Researcher: The target is a phage tail protein: MIEINGTQHEQFVWVDEFNYQAIAEQSERALNGAPHIEKTAIHVGRPITLQSQLESATIYKALFAHATSTLTDFTITIRGTVYQVMWDHSQQPVTGTPIAMYSDAEPEHFQDVTLKLKTV

The starting nanobody, numbered sequentially along its chain, is: EVQLVESGGGLVQPGGSLTLSCAASGFTFSHAIMAWYRQAPGKKRELVAGIYGNGFAFYDDSVKGRFTISRDNAKNSVYLQMNSLRAEDTAVYYCAREGPSPSPSGRAVWGQGTLVTVSS

Modelled complex:
Amino acid sequence: MIEINGTQHEQFVWVDEFNYQAIAEQSERALNGAPHIEKTAIHVGRPITLQSQLESATIYKALFAHATSTLTDFTITIRGTVYQVMWDHSQQPVTGTPIAMYSDAEPEHFQDVTLKLKTV
Amino acid sequence: EVQLVESGGGLVQPGGSLTLSCAASGFTFSHAIMAWYRQAPGKKRELVAGIYGNGFAFYDDSVKGRFTISRDNAKNSVYLQMNSLRAEDTAVYYCAREGPSPSPSGRAVWGQGTLVTVSS
Repeated sequence: MIEINGTQHEQFVWVDEFNYQAIAEQSERALNGAPHIEKTAIHVGRPITLQSQLESATIYKALFAHATSTLTDFTITIRGTVYQVMWDHSQQPVTGTPIAMYSDAEPEHFQDVTLKLKTV
Repeated sequence: EVQLVESGGGLVQPGGSLTLSCAASGFTFSHAIMAWYRQAPGKKRELVAGIYGNGFAFYDDSVKGRFTISRDNAKNSVYLQMNSLRAEDTAVYYCAREGPSPSPSGRAVWGQGTLVTVSS
């Protein structure tokens, strides 16, 4: 159960919850061509990627509008834990594939809806 | 069982104003996205405005700046203030609670609608 803006979203899952480590590793090419590895602790900016297989067009438009208008931090709740987050505008923070077969019809549903957030 | 009862429709002159109300019961109102849809004769039902449990509102481009959606969580009610009405706003207006996706049983629940006619 994920809460955004006081509203429960029942079909989103946190797909990268267990694929994150708080250590960044970077490599550089030394003058002799060998990699130079650096590791740095990451204290903020943890990605939170939420994904839903199918959402109504209204829900998609709501999330898209929120991402468009909200450029500061806000809270989400995942399984009772509150996270301070912001939309990750370095990517497209809200994406999905419309389910519509006709160019003159608005889609009623979006599939593979993906929300990209980061902790602050 | 979810019940949504719209009221406030009627005949108004172009440029006039009207306030629609929707009384809701049978669900946790404060946790739901509430919306207004409209359907004109010969057209498909379209989203007009929606509102999150915390009051964040979003609008179709055709009504931005003219319509204002609001909610009162203590009274389980949602409202649509319609200003600067035009003939093309003539439609049956439906209050909706957005349902969880993707299930057909989780689709939006609709009221019976209230007619708004904008005519001289």

Modeller: All structures and binding outcomes here are predictions, with no measurements behind them.

Researcher: Would I to L at position 33 make the binder better?

Modeller: Probably, yes, and this variant becomes the reference. In CDR1, isoleucine rests against target T7, whereas leucine only brushes T7, T58, I59 and A62. Binder Y52 gains a hydrogen bond to the target's L63 backbone, so leucine may help its neighbours settle.

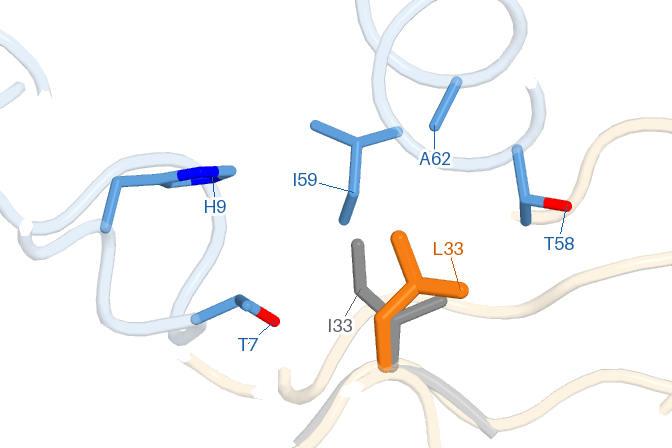
I to L at position 33, with the old side chain gray, the new one orange and target T7, H9, T58, I59 and A62 blue. Throughout, dashed lines are the polar contacts of just the one model drawn; the description keeps to bonds found in a majority of the models.

Researcher: Characterise the binding outcome of A to R at position 35.

Modeller: Greatly impaired binding is predicted. This framework alanine has no steady target contact, and with arginine the binder cannot be placed reliably. There may be too little room for a long, charged side chain.

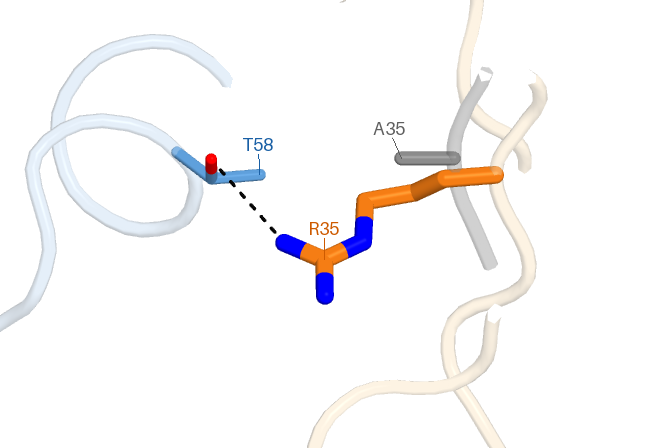
A to R at position 35, with target T58.

Researcher: Does P to L at position 104 disrupt association with the target?

Modeller: No, predicted association is about the same. This CDR3 position loses its contact with target L54, while binder S101 comes to lie against target Q11, perhaps compensating.

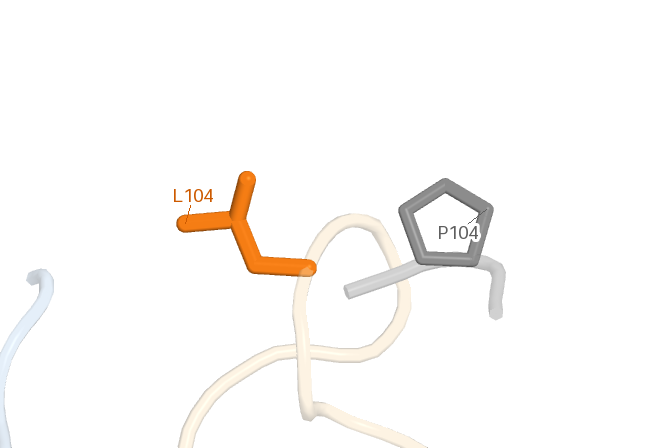
P to L at position 104, with the old binder overlaid on the new pose and no target residue close enough to draw.

Researcher: Would S to D at position 101 improve the binder?

Modeller: Probably not; it looks unchanged. The CDR3 serine only grazes target Q11, and aspartate finds no steady partner. Binder P102 also leaves Q11, at no apparent cost.

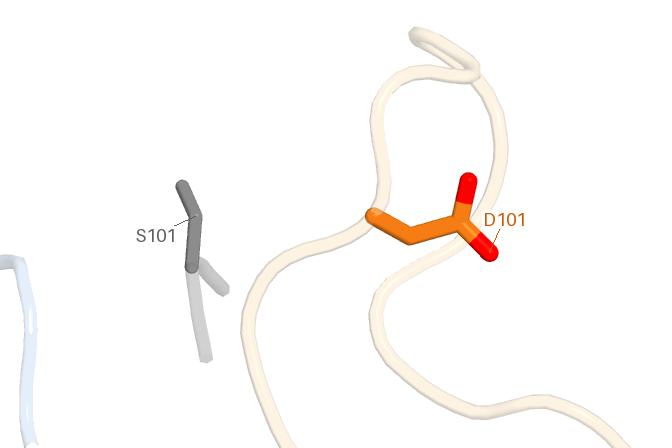
S to D at position 101, with the old binder overlaid on the new pose and no target residue close enough to draw.

Researcher: Characterise the outcome of N to Y at position 54.

Modeller: Impaired binding is expected. The CDR2 asparagine lies against target N5 and hydrogen bonds to it through both backbone and side chain. Tyrosine keeps only the packing, which suggests that the small amide's bonds matter.

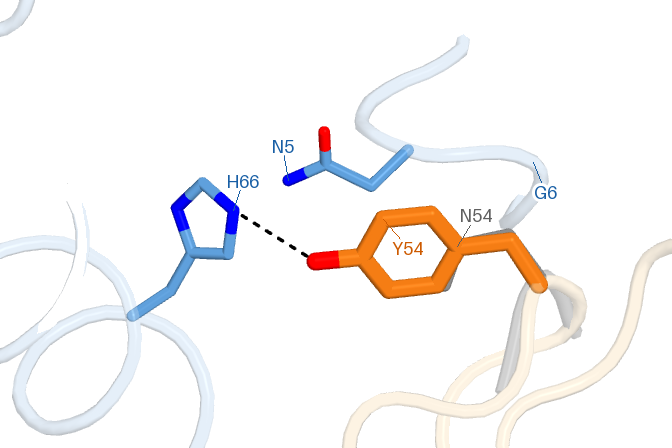
N to Y at position 54, with target N5, G6 and H66.

Researcher: Does F to Y at position 56 disrupt association?

Modeller: Yes, modelled association is severely disrupted. This CDR2 phenylalanine sits against A65 and H66 on a target helix, and tyrosine yields no dependable pose. The site seems intolerant of even an added hydroxyl.

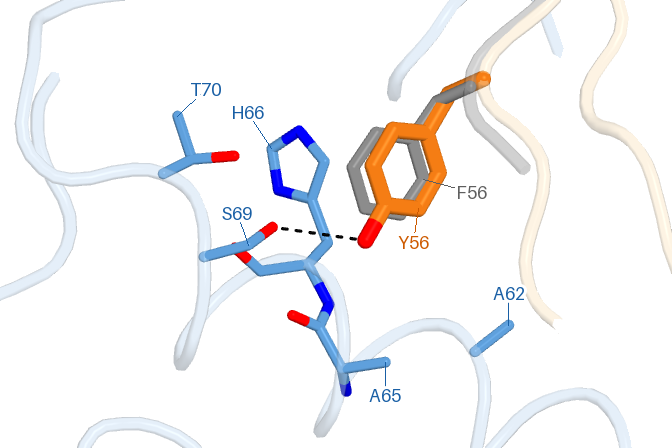
F to Y at position 56, with target A62, A65, H66, S69 and T70.

Researcher: Would F to V at position 56 make the binder better?

Modeller: Probably not; it looks far worse. The ring that meets target A65 and H66 is gone, and the binder's placement becomes uncertain. Valine is hydrophobic too, but presumably too short to cover that surface.

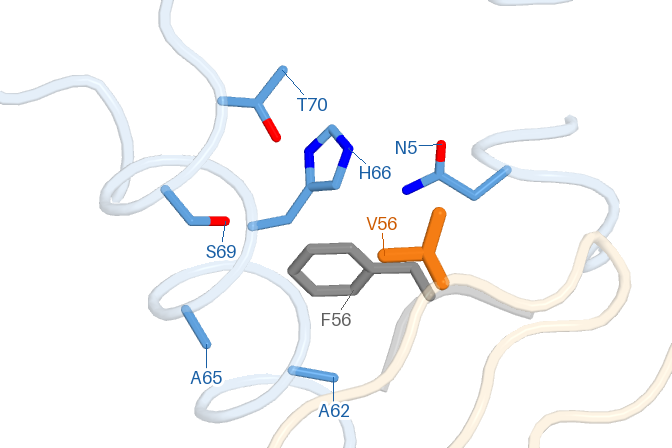
F to V at position 56, with target N5, A62, A65, H66, S69 and T70.

Researcher: What is the binding outcome of P to Y at position 102?

Modeller: Predicted binding is essentially unchanged. Tyrosine preserves this CDR3 contact with target Q11 and adds a backbone hydrogen bond to it. Binder N54 loses a hydrogen bond to target N5, possibly cancelling the gain.

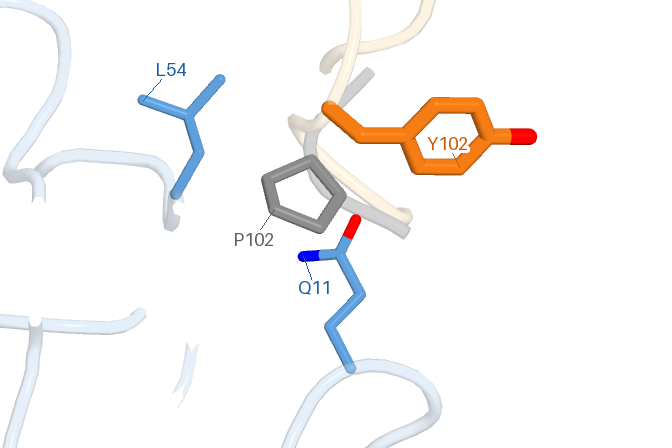
P to Y at position 102, with target Q11 and L54 and the old binder overlaid on the new pose.

Researcher: Does A to V at position 35 disrupt association?

Modeller: No, computed association is largely unaffected. Valine reaches target T58, and binder E98 meets target I59, but binder Y52 and P102 lose their links to target L63 and Q11. A modest side chain apparently fits here, without net benefit.

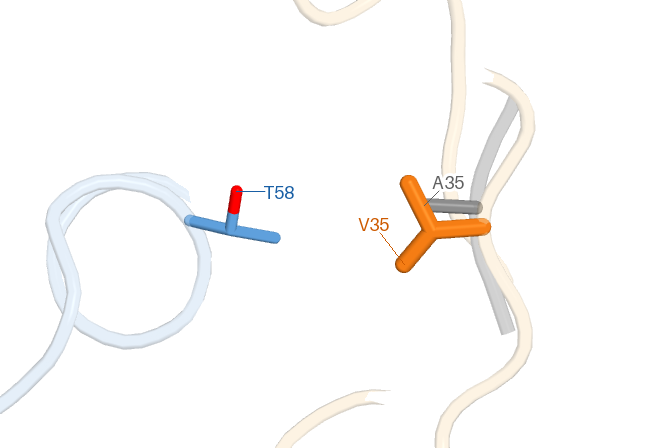
A to V at position 35, with target T58.

Researcher: Would P to S at position 102 improve the binder?

Modeller: Probably not; it looks unchanged. Packing against target Q11 gives way to hydrogen bonds with Q11 and the L54 backbone, while binder P100 and S101 gain contacts with target E10 and Q11. Binder N54 again loses a bond to target N5, so gains in one loop may be offset in another.

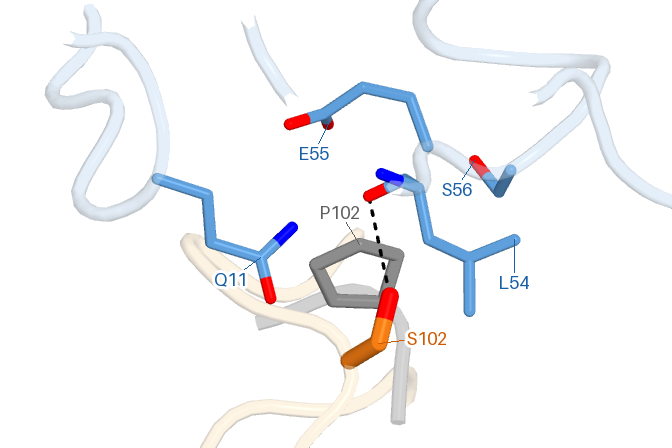
P to S at position 102, with target Q11, L54, E55 and S56.

Researcher: Characterise the outcome of E to I at position 98.

Modeller: Impaired binding is predicted. The CDR3 glutamate lies against target T58, whereas isoleucine meets target L54, I99 and Q111 in a different pose. Glutamate may help hold the binder's orientation.

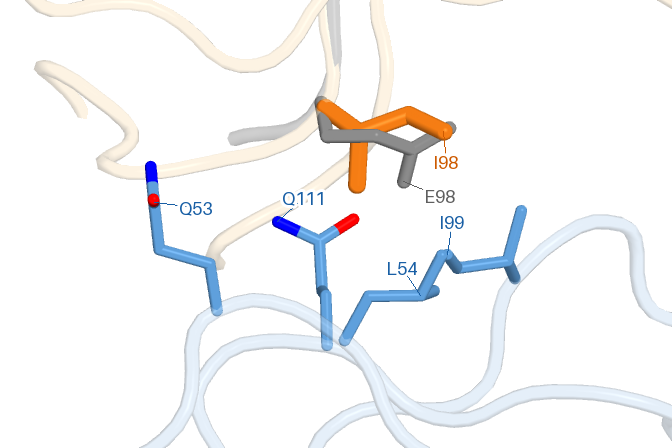
E to I at position 98, with target Q53, L54, I99 and Q111 and the old binder overlaid on the new pose.

Researcher: Does Y to D at position 52 disrupt association?

Modeller: No, predicted association is strongly promoted, and this variant becomes the reference. The CDR2 tyrosine touches target N5, T7 and A62 and bonds to the L63 backbone; aspartate instead hydrogen bonds to N5. Binder L33 now nestles against target I59, although binder P102 leaves target Q11. A short polar group probably suits N5's amide, and removing the ring may let the leucine seat better.

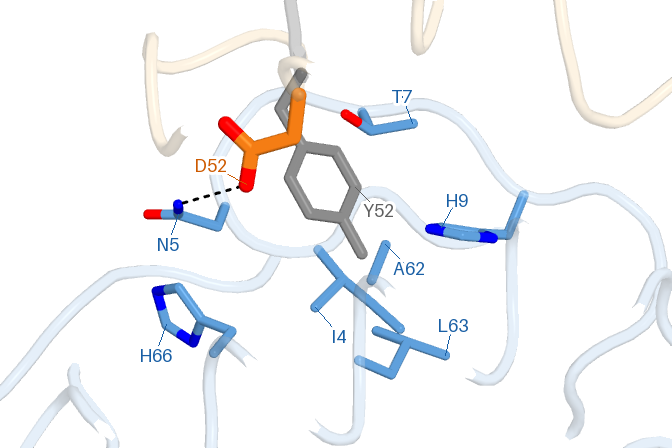
Y to D at position 52, with target I4, N5, T7, H9, A62, L63 and H66.

Researcher: Would L to N at position 33 make the binder better?

Modeller: Probably not; it looks far worse. Leucine makes a hydrophobic contact with target I59, while asparagine gives no trustworthy pose. A short amide is likely a poor partner for that nonpolar side chain.

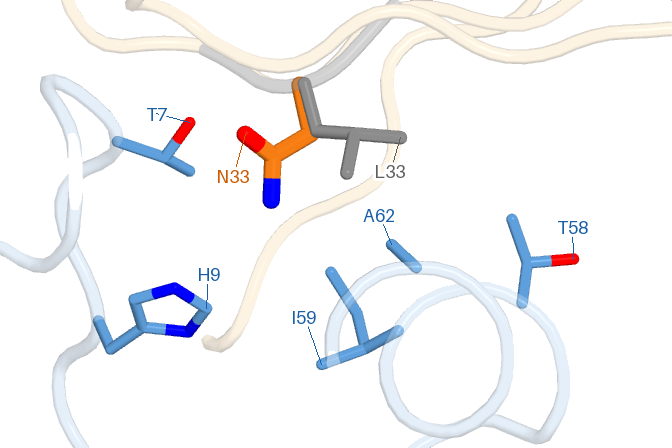
L to N at position 33, overlaid on the earlier design's pose, with target T7, H9, T58, I59 and A62.

Researcher: Characterise the outcome of H to R at position 31.

Modeller: Binding is expected to stay about the same. In CDR1, a hydrogen bond to target E3 becomes a salt bridge, and the backbone pairing with target Q8 persists. That pairing, available to either residue, may matter more than the charge.

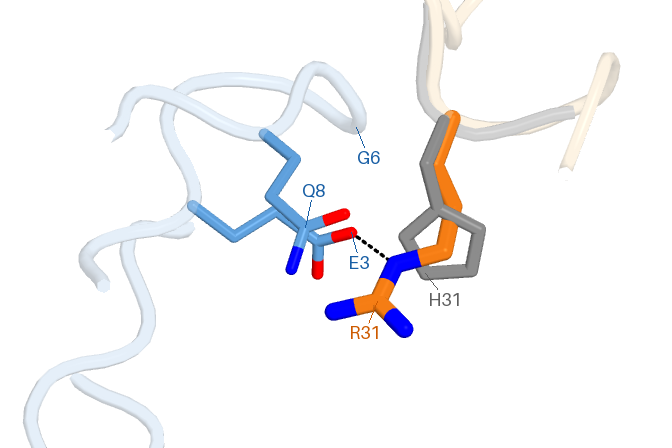
H to R at position 31, with target E3, G6 and Q8.

Researcher: Does F to N at position 56 disrupt association?

Modeller: Yes, severe disruption is predicted. In the reference, phenylalanine covers target A65, H66 and S69; asparagine merely skims N5 and H66. Binder D52 and N54 each lose a hydrogen bond to target N5, though N54 gains one to the target's G6 backbone. The ring may therefore steady the surrounding loop.

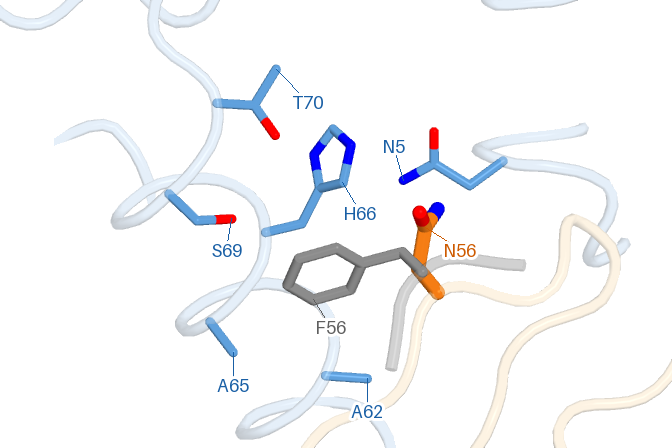
F to N at position 56, with target N5, A62, A65, H66, S69 and T70.

Researcher: Would L to Q at position 33 improve the binder?

Modeller: Probably not; it looks worse. Glutamine retains the contact with target I59 and bonds to the T58 backbone, and binder P102 regains target Q11. However, binder E98 loses its hydrogen bond to target S56. Together with asparagine, this suggests that the position prefers a nonpolar side chain.

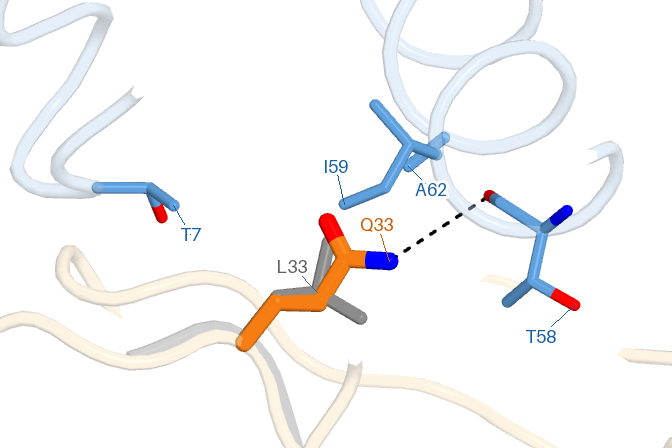
L to Q at position 33, with target T7, T58, I59 and A62.

Researcher: What is the binding outcome of F to H at position 56?

Modeller: Modelled binding is greatly impaired. Histidine still lies against target A65 and H66, and hydrogen bonds to S69 where phenylalanine only rests on it. These contacts do not explain so large a loss.

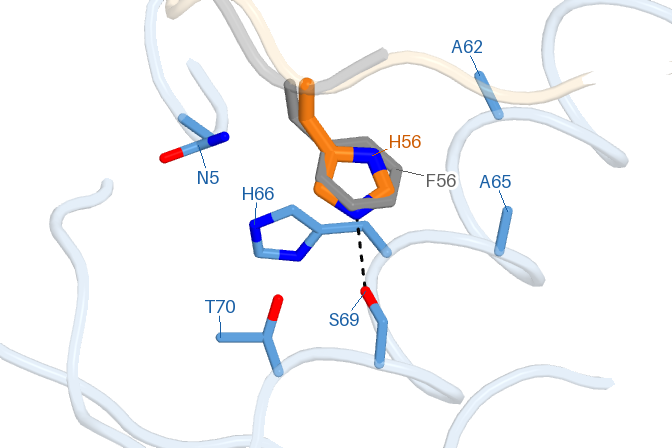
F to H at position 56, with target N5, A62, A65, H66, S69 and T70.

Researcher: Does P to S at position 100 disrupt association?

Modeller: No, predicted association is promoted, and this variant becomes the reference. The CDR3 proline leans on target E10. Serine instead sits against target E55 and hydrogen bonds to it, to the S56 backbone and, through its own backbone, to Q11. Binder S103 and S105 gain bonds to target E10, and binder S101 meets target Q11. Replacing proline frees the backbone and adds hydrogen bond donors, which plausibly suits this acidic, polar patch.

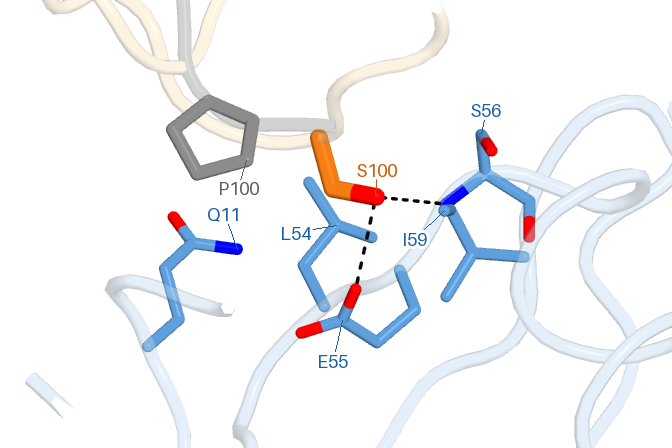
P to S at position 100, with target Q11, L54, E55, S56 and I59 and the old binder overlaid on the new pose.

Researcher: Would F to T at position 56 make the binder better?

Modeller: Probably not; it looks worse. Threonine keeps contact with target H66 and hydrogen bonds to N5, but gives up A65 and S69. The new bond apparently cannot replace the ring's coverage of the helix.

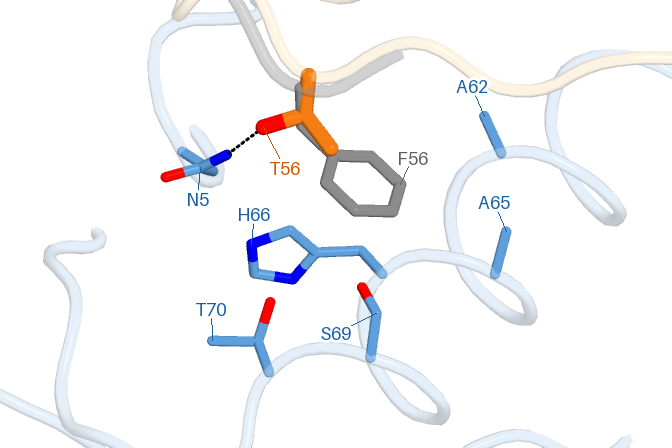
F to T at position 56, with target N5, A62, A65, H66, S69 and T70.

Researcher: Which variant is best overall?

Modeller: The one combining I to L at position 33, Y to D at position 52 and P to S at position 100. It has a confidently modelled interface and is predicted to be far better than the start: EVQLVESGGGLVQPGGSLTLSCAASGFTFSHALMAWYRQAPGKKRELVAGIDGNGFAFYDDSVKGRFTISRDNAKNSVYLQMNSLRAEDTAVYYCAREGSSPSPSGRAVWGQGTLVTVSS

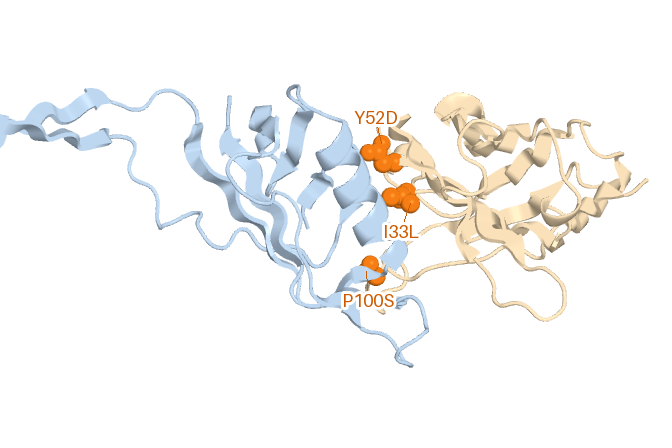
The whole final complex, with the target pale blue, the binder pale orange and the substituted side chains as orange spheres.

Researcher: What does this target want from a binder?

Modeller: The predictions favor hydrophobic contact along the target's helix, with polar bonds beside it. On the helix, they favor binder leucine at 33 against target I59, and phenylalanine at 56 across target A65, H66 and S69. Binder Y37, L47 and F58 also meet target T58, though no variant tests them.

Around target N5, they favor short polar side chains, namely binder D52 and N54. In CDR3, they favor glutamate at 98 against target S56 and T58, and serine at 100 in a loop that bonds to target E10, Q11, E55 and S56. The substitutions at binder positions 31, 101, 102 and 104 make little difference, even when they add bonds.

In the binder, the predictions disfavor amides at 33, arginine at 35, tyrosine at 52 or 54, isoleucine at 98 and every replacement tried for F56, including other aromatic rings.